Designing a nanobody against a Gordonia DUF222 protein

Our target was a DUF222 domain-containing protein from Gordonia, or possibly one domain of it. Its sequence was: MTGLAQRQEDLVRALVTGAPLPAGFDPTRLRAVEDALLRKRSGEVARHLPLLCAELGERRFTELFCAWARGRERGGSCADAGAFAAHLCADVAQGHA

The binder was a nanobody, which began as: EVQLLESGGGEVQPGGSLRLSCAASGFTVSTNFMSWYRQAPGKQREWVSTIIPGIGTIYAESVKGRFTISRDNAKNTLYLQMSSLRAEDTAVYYCAKILALRANSDYGGDAYWGQGTLVTVKP

A model of the two together, with the target as the first chain:
């Protein structure tokens, strides 16, 4: 593998698994890639929670999901939907008055 | 107007069972996220279980395998079947209709709450 191809692989691995950043990567560029991957995951999960997505709107659903999913290992989209819903329900318990 | 009335609480021995009911009015249970929460004395309110239209049911880890949430759409009523009860399950249990899950707004999340029903698990 070339050095560039290996560096790209290392970056994807870190983003997917939550592993530490590879040395030499720009944190700003890494954050942009992470955000894009999270938005893609959000779209997959939204198909399992259509009523929630309609209630919140697509933009808000994505914001909430990305905040929750950052740094978490990806599960299957159905399992992620259940875990995300549980997270939101637990937040209701805490209140934000 | 939305009203939630819990019942079925009481005293029970460890290992015992209780079924909580939540009679709802002013909205349709079957098309809403419906939840149970509980608050033990001196503790923060804790999520217990939710029934989600189109998905099914989800549970807090502490109650999985012991509690079952369900509903009766004809009676517009939510239930929580509690089994294998333990002392740490002692709490006031609240039925909740989830209004919105609004992170980063003026509300972190909104719900209508019932008045609660006390469950006491005595040693």

The site was a mostly helical surface of the target, taking in residues from H48 to L64 and from G82 to A97. Numbering runs sequentially along each chain and follows no antibody scheme. Every structure and change in binding here was computed, and none was measured. Each candidate was made from the best design so far, which we'll call the reference, and compared with it.

1. We began with L99->N in CDR3, the binder's third antigen-binding loop. The starting design could not be placed reliably on the target, so L99 had no contacts to go by. The prediction was that this replacement would leave binding about where it was. Exchanging a hydrocarbon side chain for a polar amide left the placement just as uncertain, and the reference stayed.

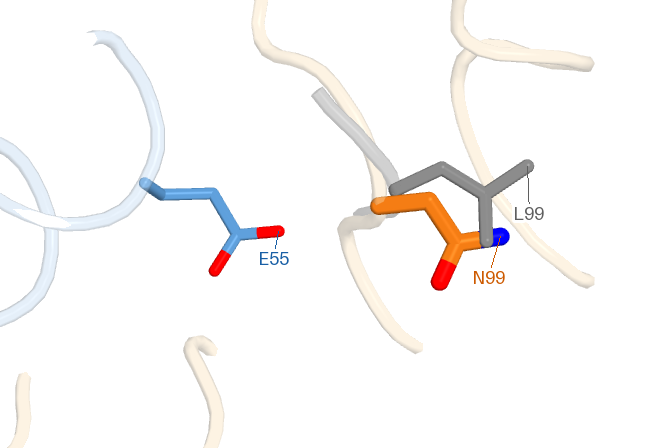
L99->N near target E55, with the old side chain gray, the new one orange and target residues blue, as in all the close-ups. Here and below, any dashes link polar atoms that lie close in one sampled model; a bond that most other predictions lack is treated as absent in the text.

2. Next came R102->K, at another CDR3 residue with no established partner. With this replacement, the binder was expected to bind about as tightly. Lysine preserved a long, positively charged side chain, and the model still settled on no clear pose.

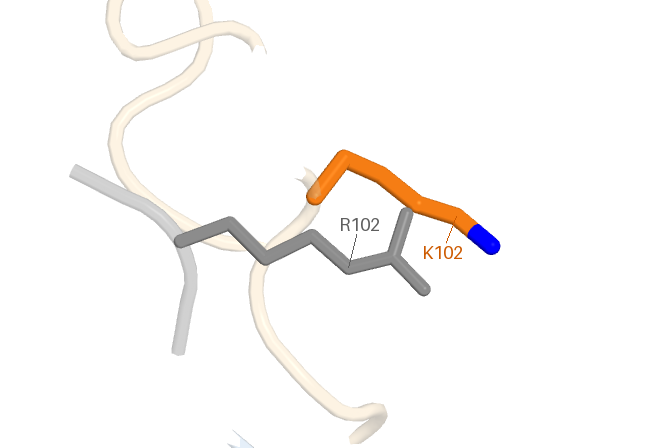
R102->K, with the old binder laid onto the new pose and no target residue near enough to draw.

3. The replacement N104->T also fell in CDR3, where the asparagine's contacts were unknown. For this candidate, predicted binding persisted essentially unchanged. One small polar residue had replaced another, and there was still no dependable interface to interpret.

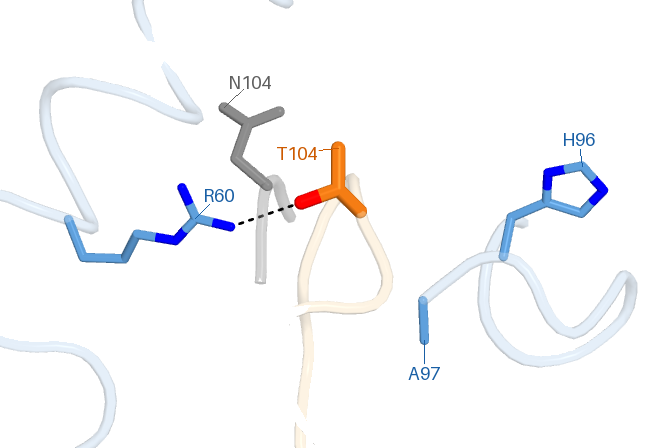
N104->T, with target R60, H96 and A97.

4. With R102->G, the binder gave up that arginine side chain, still of unknown contacts, altogether. Predicted binding was better than that of the reference, and this candidate took its place. A credible pose appeared, in which the backbone of G102 hydrogen-bonded to target R60. Glycine may have let the loop bend and approach where arginine and lysine were too bulky, and removing a positive charge near R60 may also have helped.

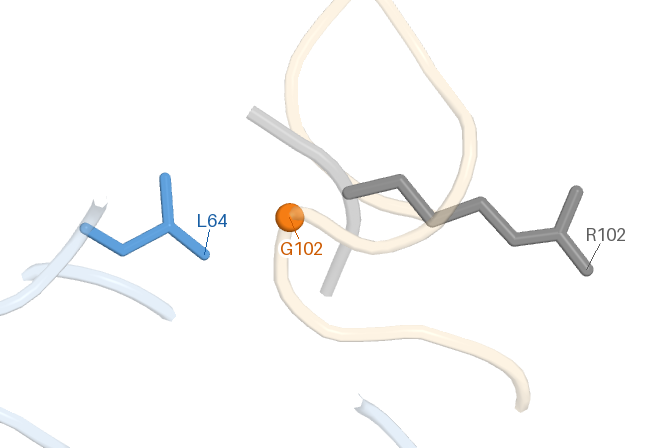
R102->G, with target L64.

5. The replacement D110->R reversed the charge of a CDR3 residue that only grazed target V92. The model suggested that binding would be largely untouched, and the reference stood. Arginine grazed V92 too, so charge at this position seemed to matter little in this pose.

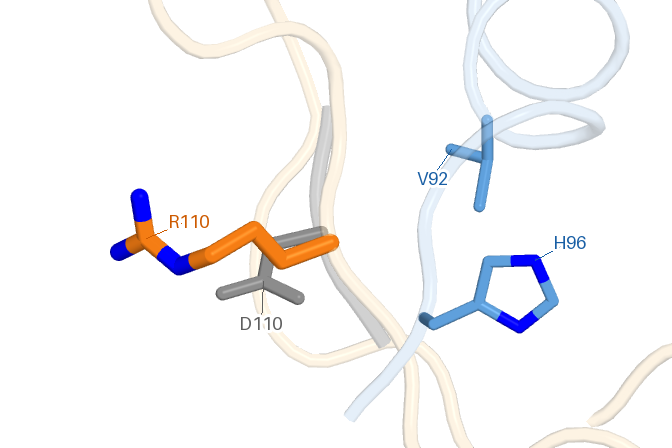
D110->R, with target V92 and H96.

6. In S105->G, the outgoing CDR3 serine had made only slight contact with target R60. The binder was expected to hold on about as tightly as before. G105 formed a backbone hydrogen bond to R60, but perhaps the cost of a floppier loop offset it. The serine was retained.

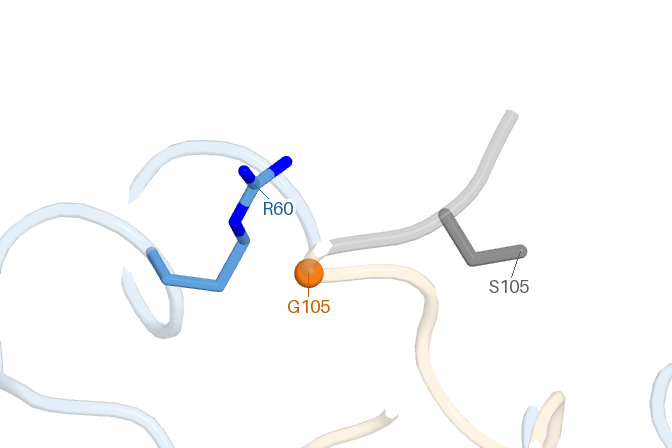
S105->G near target R60, with the old binder laid onto the new pose.

7. This candidate combined G102->R and D110->T in CDR3. The glycine had supplied a backbone hydrogen bond to target R60, and the aspartate had brushed target V92. For the pair, predicted binding deteriorated sharply, and no reliable pose remained. Restoring arginine was the natural suspect, since it undid the earlier gain, but threonine was never tried alone and could have contributed.

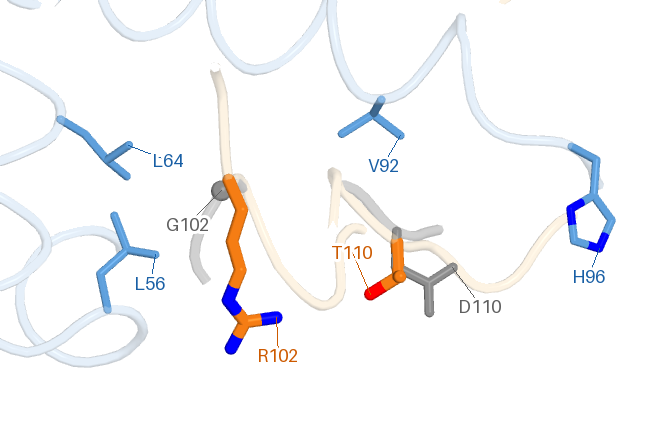
G102->R and D110->T, with target L56, L64, V92 and H96.

8. Then G102->W put the largest side chain on the residue whose backbone bonded to target R60. Modelled binding was worse than that of the reference. Tryptophan lay against target R60 and L64, but the hydrogen bond was gone, as was the contact between binder framework residue W47 and target A90. Making room for the ring probably disturbed the wider fit.

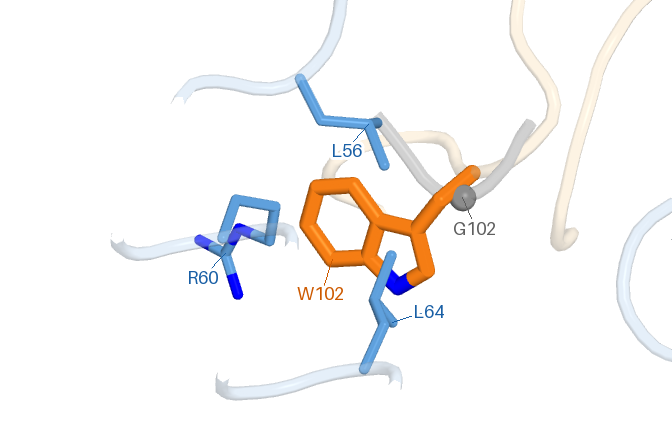
G102->W, with target L56, R60 and L64.

9. Over in CDR2, I58->Y changed a residue resting on target G82, A85 and A86. With this replacement, the prediction went, binding would stay much the same. Tyrosine kept G82 and A86 but left A85, while binder F33 picked up A85 and binder I52 reached both G82 and A85. The packing over these small helical residues seemed merely redistributed, and isoleucine stayed.

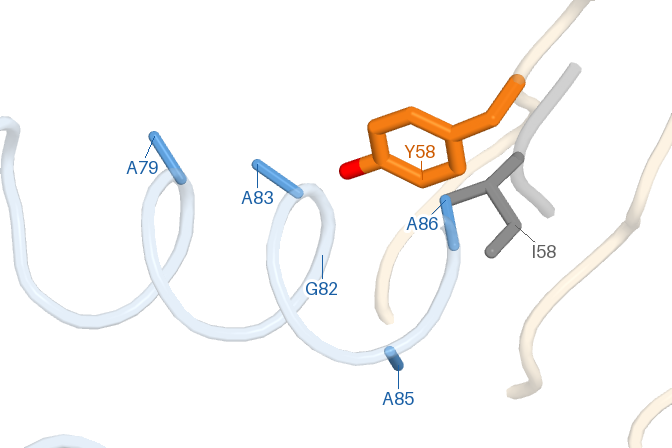
I58->Y, with target A79, G82, A83, A85 and A86.

10. The replacement G102->E brought a negative charge to the position that hydrogen-bonded to target R60. With glutamate, the binder was expected to bind less tightly. You might have hoped for a salt bridge, but the pose became uncertain instead. Glycine had now fared better than positive, negative and aromatic side chains, which suggested a need for smallness or backbone freedom.

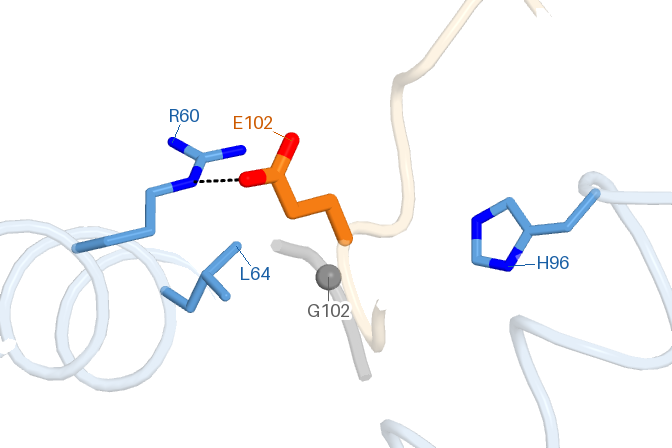
G102->E, with target R60, L64 and H96.

11. Here I58->L in CDR2 came with A100->G in CDR3. The isoleucine had covered target G82, A85 and A86, while the alanine had just reached target V92. For this candidate, computed binding deteriorated. L58 kept only A85, G100 skimmed target E55, and binder G102 lost its hydrogen bond to R60. Thinner packing or a looser loop could have been responsible, and the two replacements could not be separated.

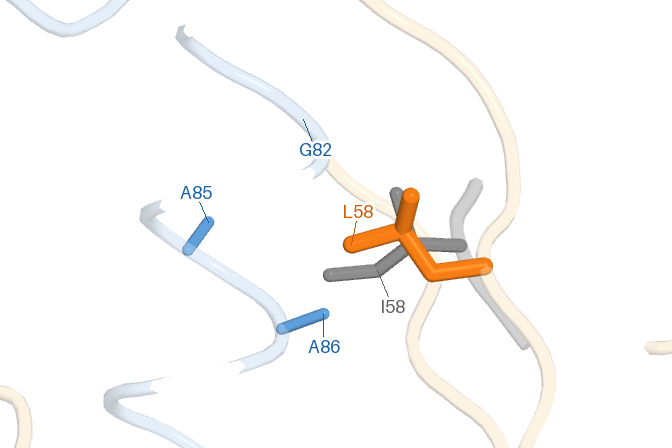
I58->L, with target G82, A85 and A86.

12. The replacement G109->L added a side chain at a CDR3 position in glancing contact with target V92. Predicted binding surpassed that of the reference, so leucine was carried forward alongside G102. The pose shifted, with L109 nestling against target L52, L56 and L88, and binder A100 against target E55 and L56. Binder L101 let go of L52 and L88, and G102 gave up its bond to R60. Covering the target's leucine patch this way apparently outweighed those losses.

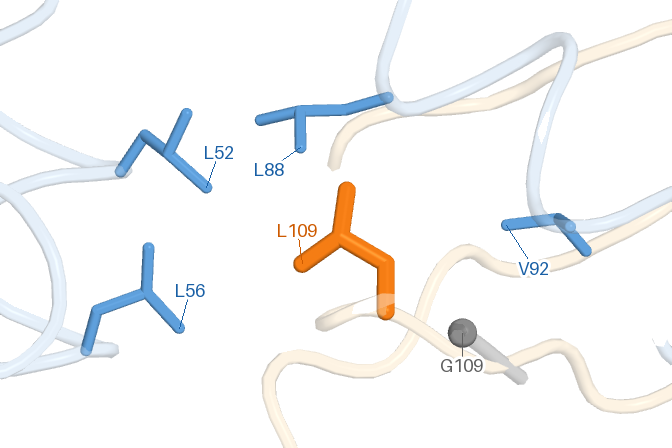
G109->L, with target L52, L56, L88 and V92.

13. With Y107->G, CDR3 shed an aromatic ring from a position that lightly touched target D91. The model indicated that binding would scarcely change. Glycine made only a marginal contact, with target R60, so the ring had probably contributed little. The reference kept its tyrosine.

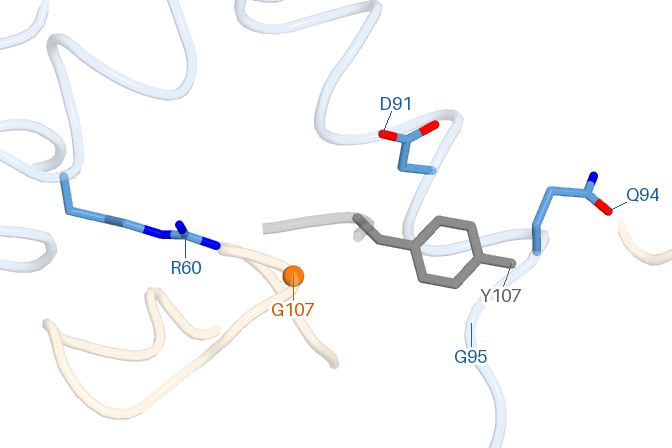
Y107->G, with target R60, D91, Q94 and G95.

14. The next candidate paired S35->F in CDR1 with A111->R in CDR3. The old residues had been in faint contact with target C89 and V92, respectively. With both replacements, the binder was expected to bind far less tightly. It could no longer be positioned with confidence, leaving no contacts to explain the result. Either large side chain might have crowded the target helix.

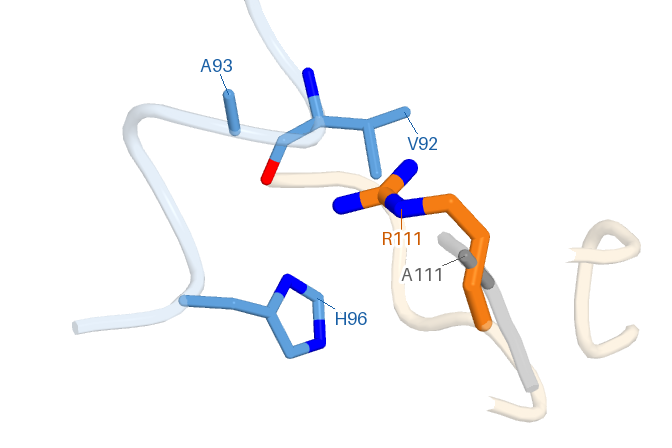
A111->R near target V92, A93 and H96, with the candidate laid onto the earlier design's pose.

15. The replacement A100->Y enlarged a CDR3 residue that now sat against target E55 and L56. For this candidate, predicted binding held roughly steady. Tyrosine kept E55 and traded L56 for target L52, apparently an even exchange, and alanine remained.

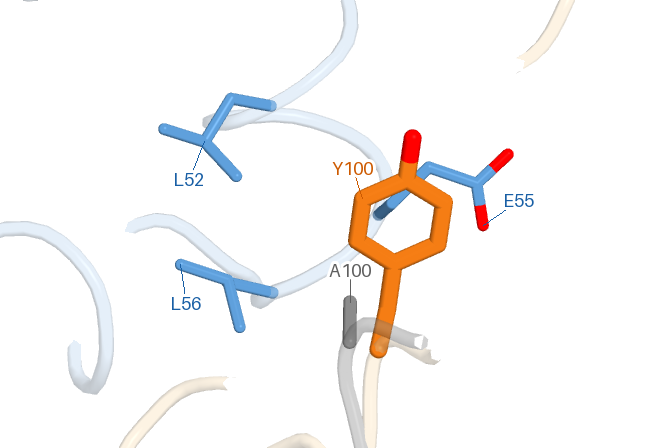
A100->Y, with target L52, E55 and L56.

16. Then came F33->S in CDR1 together with I52->R in CDR2. Binder F33 had leaned on target L52, and binder I52 on target L49. Modelled binding was far worse than that of the reference, and no trustworthy pose emerged. Facing these leucines with polar and charged groups probably spoiled the hydrophobic packing, although neither replacement could be blamed individually.

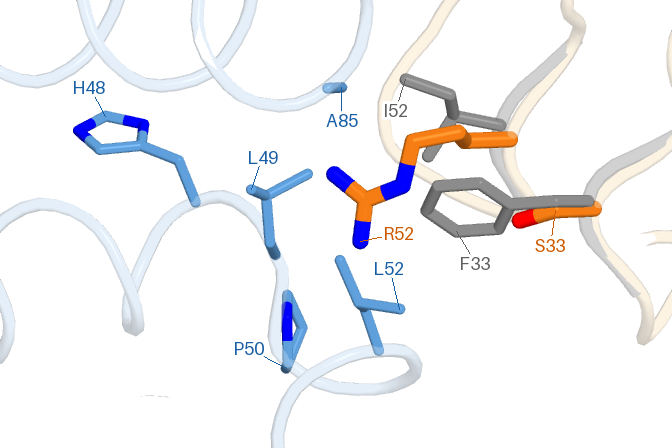
F33->S and I52->R near target H48, L49, P50, L52 and A85, with the candidate laid onto the earlier design's pose.

17. This candidate joined F33->W in CDR1 with I55->V in CDR2. The phenylalanine had rested on target L52, and the isoleucine on target H48. The prediction was that these replacements would improve binding, and both were kept. W33 spanned target L49, L52, A85 and C89, while V55 only brushed H48 and binder P53 lost contact with target L51. The broader ring, bridging both stretches of the site, was a plausible cause, but no candidate separated its effect from the valine's.

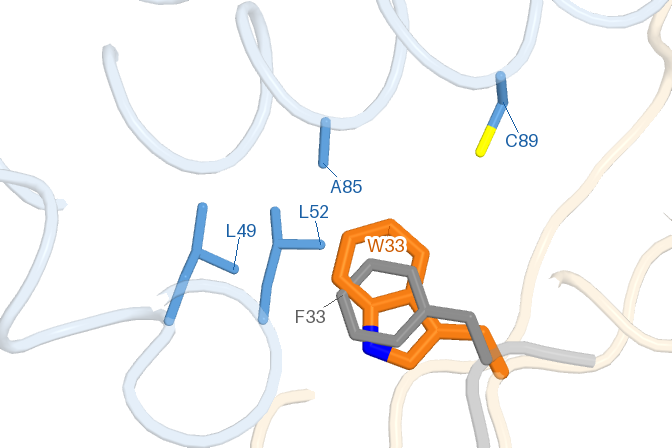
F33->W, with target L49, L52, A85 and C89.

That candidate was the best overall, carrying F33->W, I55->V, R102->G and G109->L. Its predicted binding was far better than the starting design's, though the modelled interface was only moderately confident. Its sequence was: EVQLLESGGGEVQPGGSLRLSCAASGFTVSTNWMSWYRQAPGKQREWVSTIIPGVGTIYAESVKGRFTISRDNAKNTLYLQMSSLRAEDTAVYYCAKILALGANSDYGLDAYWGQGTLVTVKP

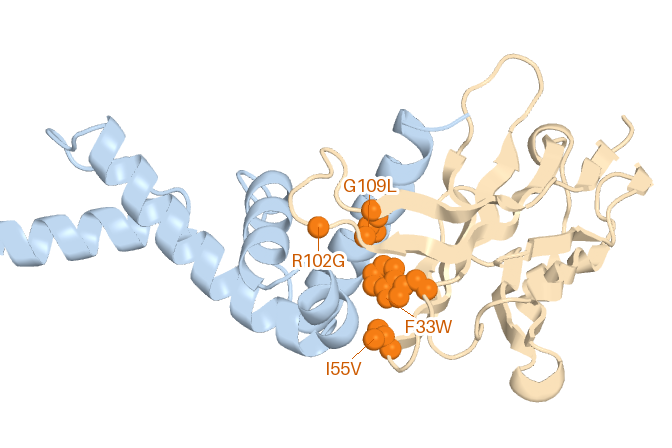
The whole final complex, with the target pale blue, the binder pale orange and the side chains that differ from the start as orange spheres.

So what did this target want from a binder? The predictions favored hydrophobic cover for its leucines and small helical residues. In the final model, the binder's broad aromatic W33 lay across target L49, L52, A85 and C89. Its aliphatic I58 met target A85 and A86, its L109 met target L88, and its A100 met target E55 and L56. Tyrosine was tolerated at binder positions 58 and 100 but offered no predicted gain.

The binder's framework also carried much of the interface, mostly through aromatic residues, although these positions were never varied. Y37 hydrogen-bonded to the backbone of target C89 and pressed against C89, V92 and A93. Binder W47 covered target A86, C89 and A90, binder T50 met C89, and binder W113 met V92 and H96. From CDR3, Y107 rested on target G95, while the S105 backbone and D110 hydrogen-bonded to target R60 and H96, respectively. Single replacements at those three loop positions had made little predicted difference in earlier designs.

Finally, the predictions favored glycine at binder position 102 over every charged or bulky residue tried there. They went against polar or charged residues at 33 and 52, large ones at 35 and 111, and leucine at 58 with glycine at 100, each tested only as a pair. On this surface they favored a compact residue at 102 and well-fitted nonpolar side chains against the helices, and a new contact alone was no guarantee of improvement.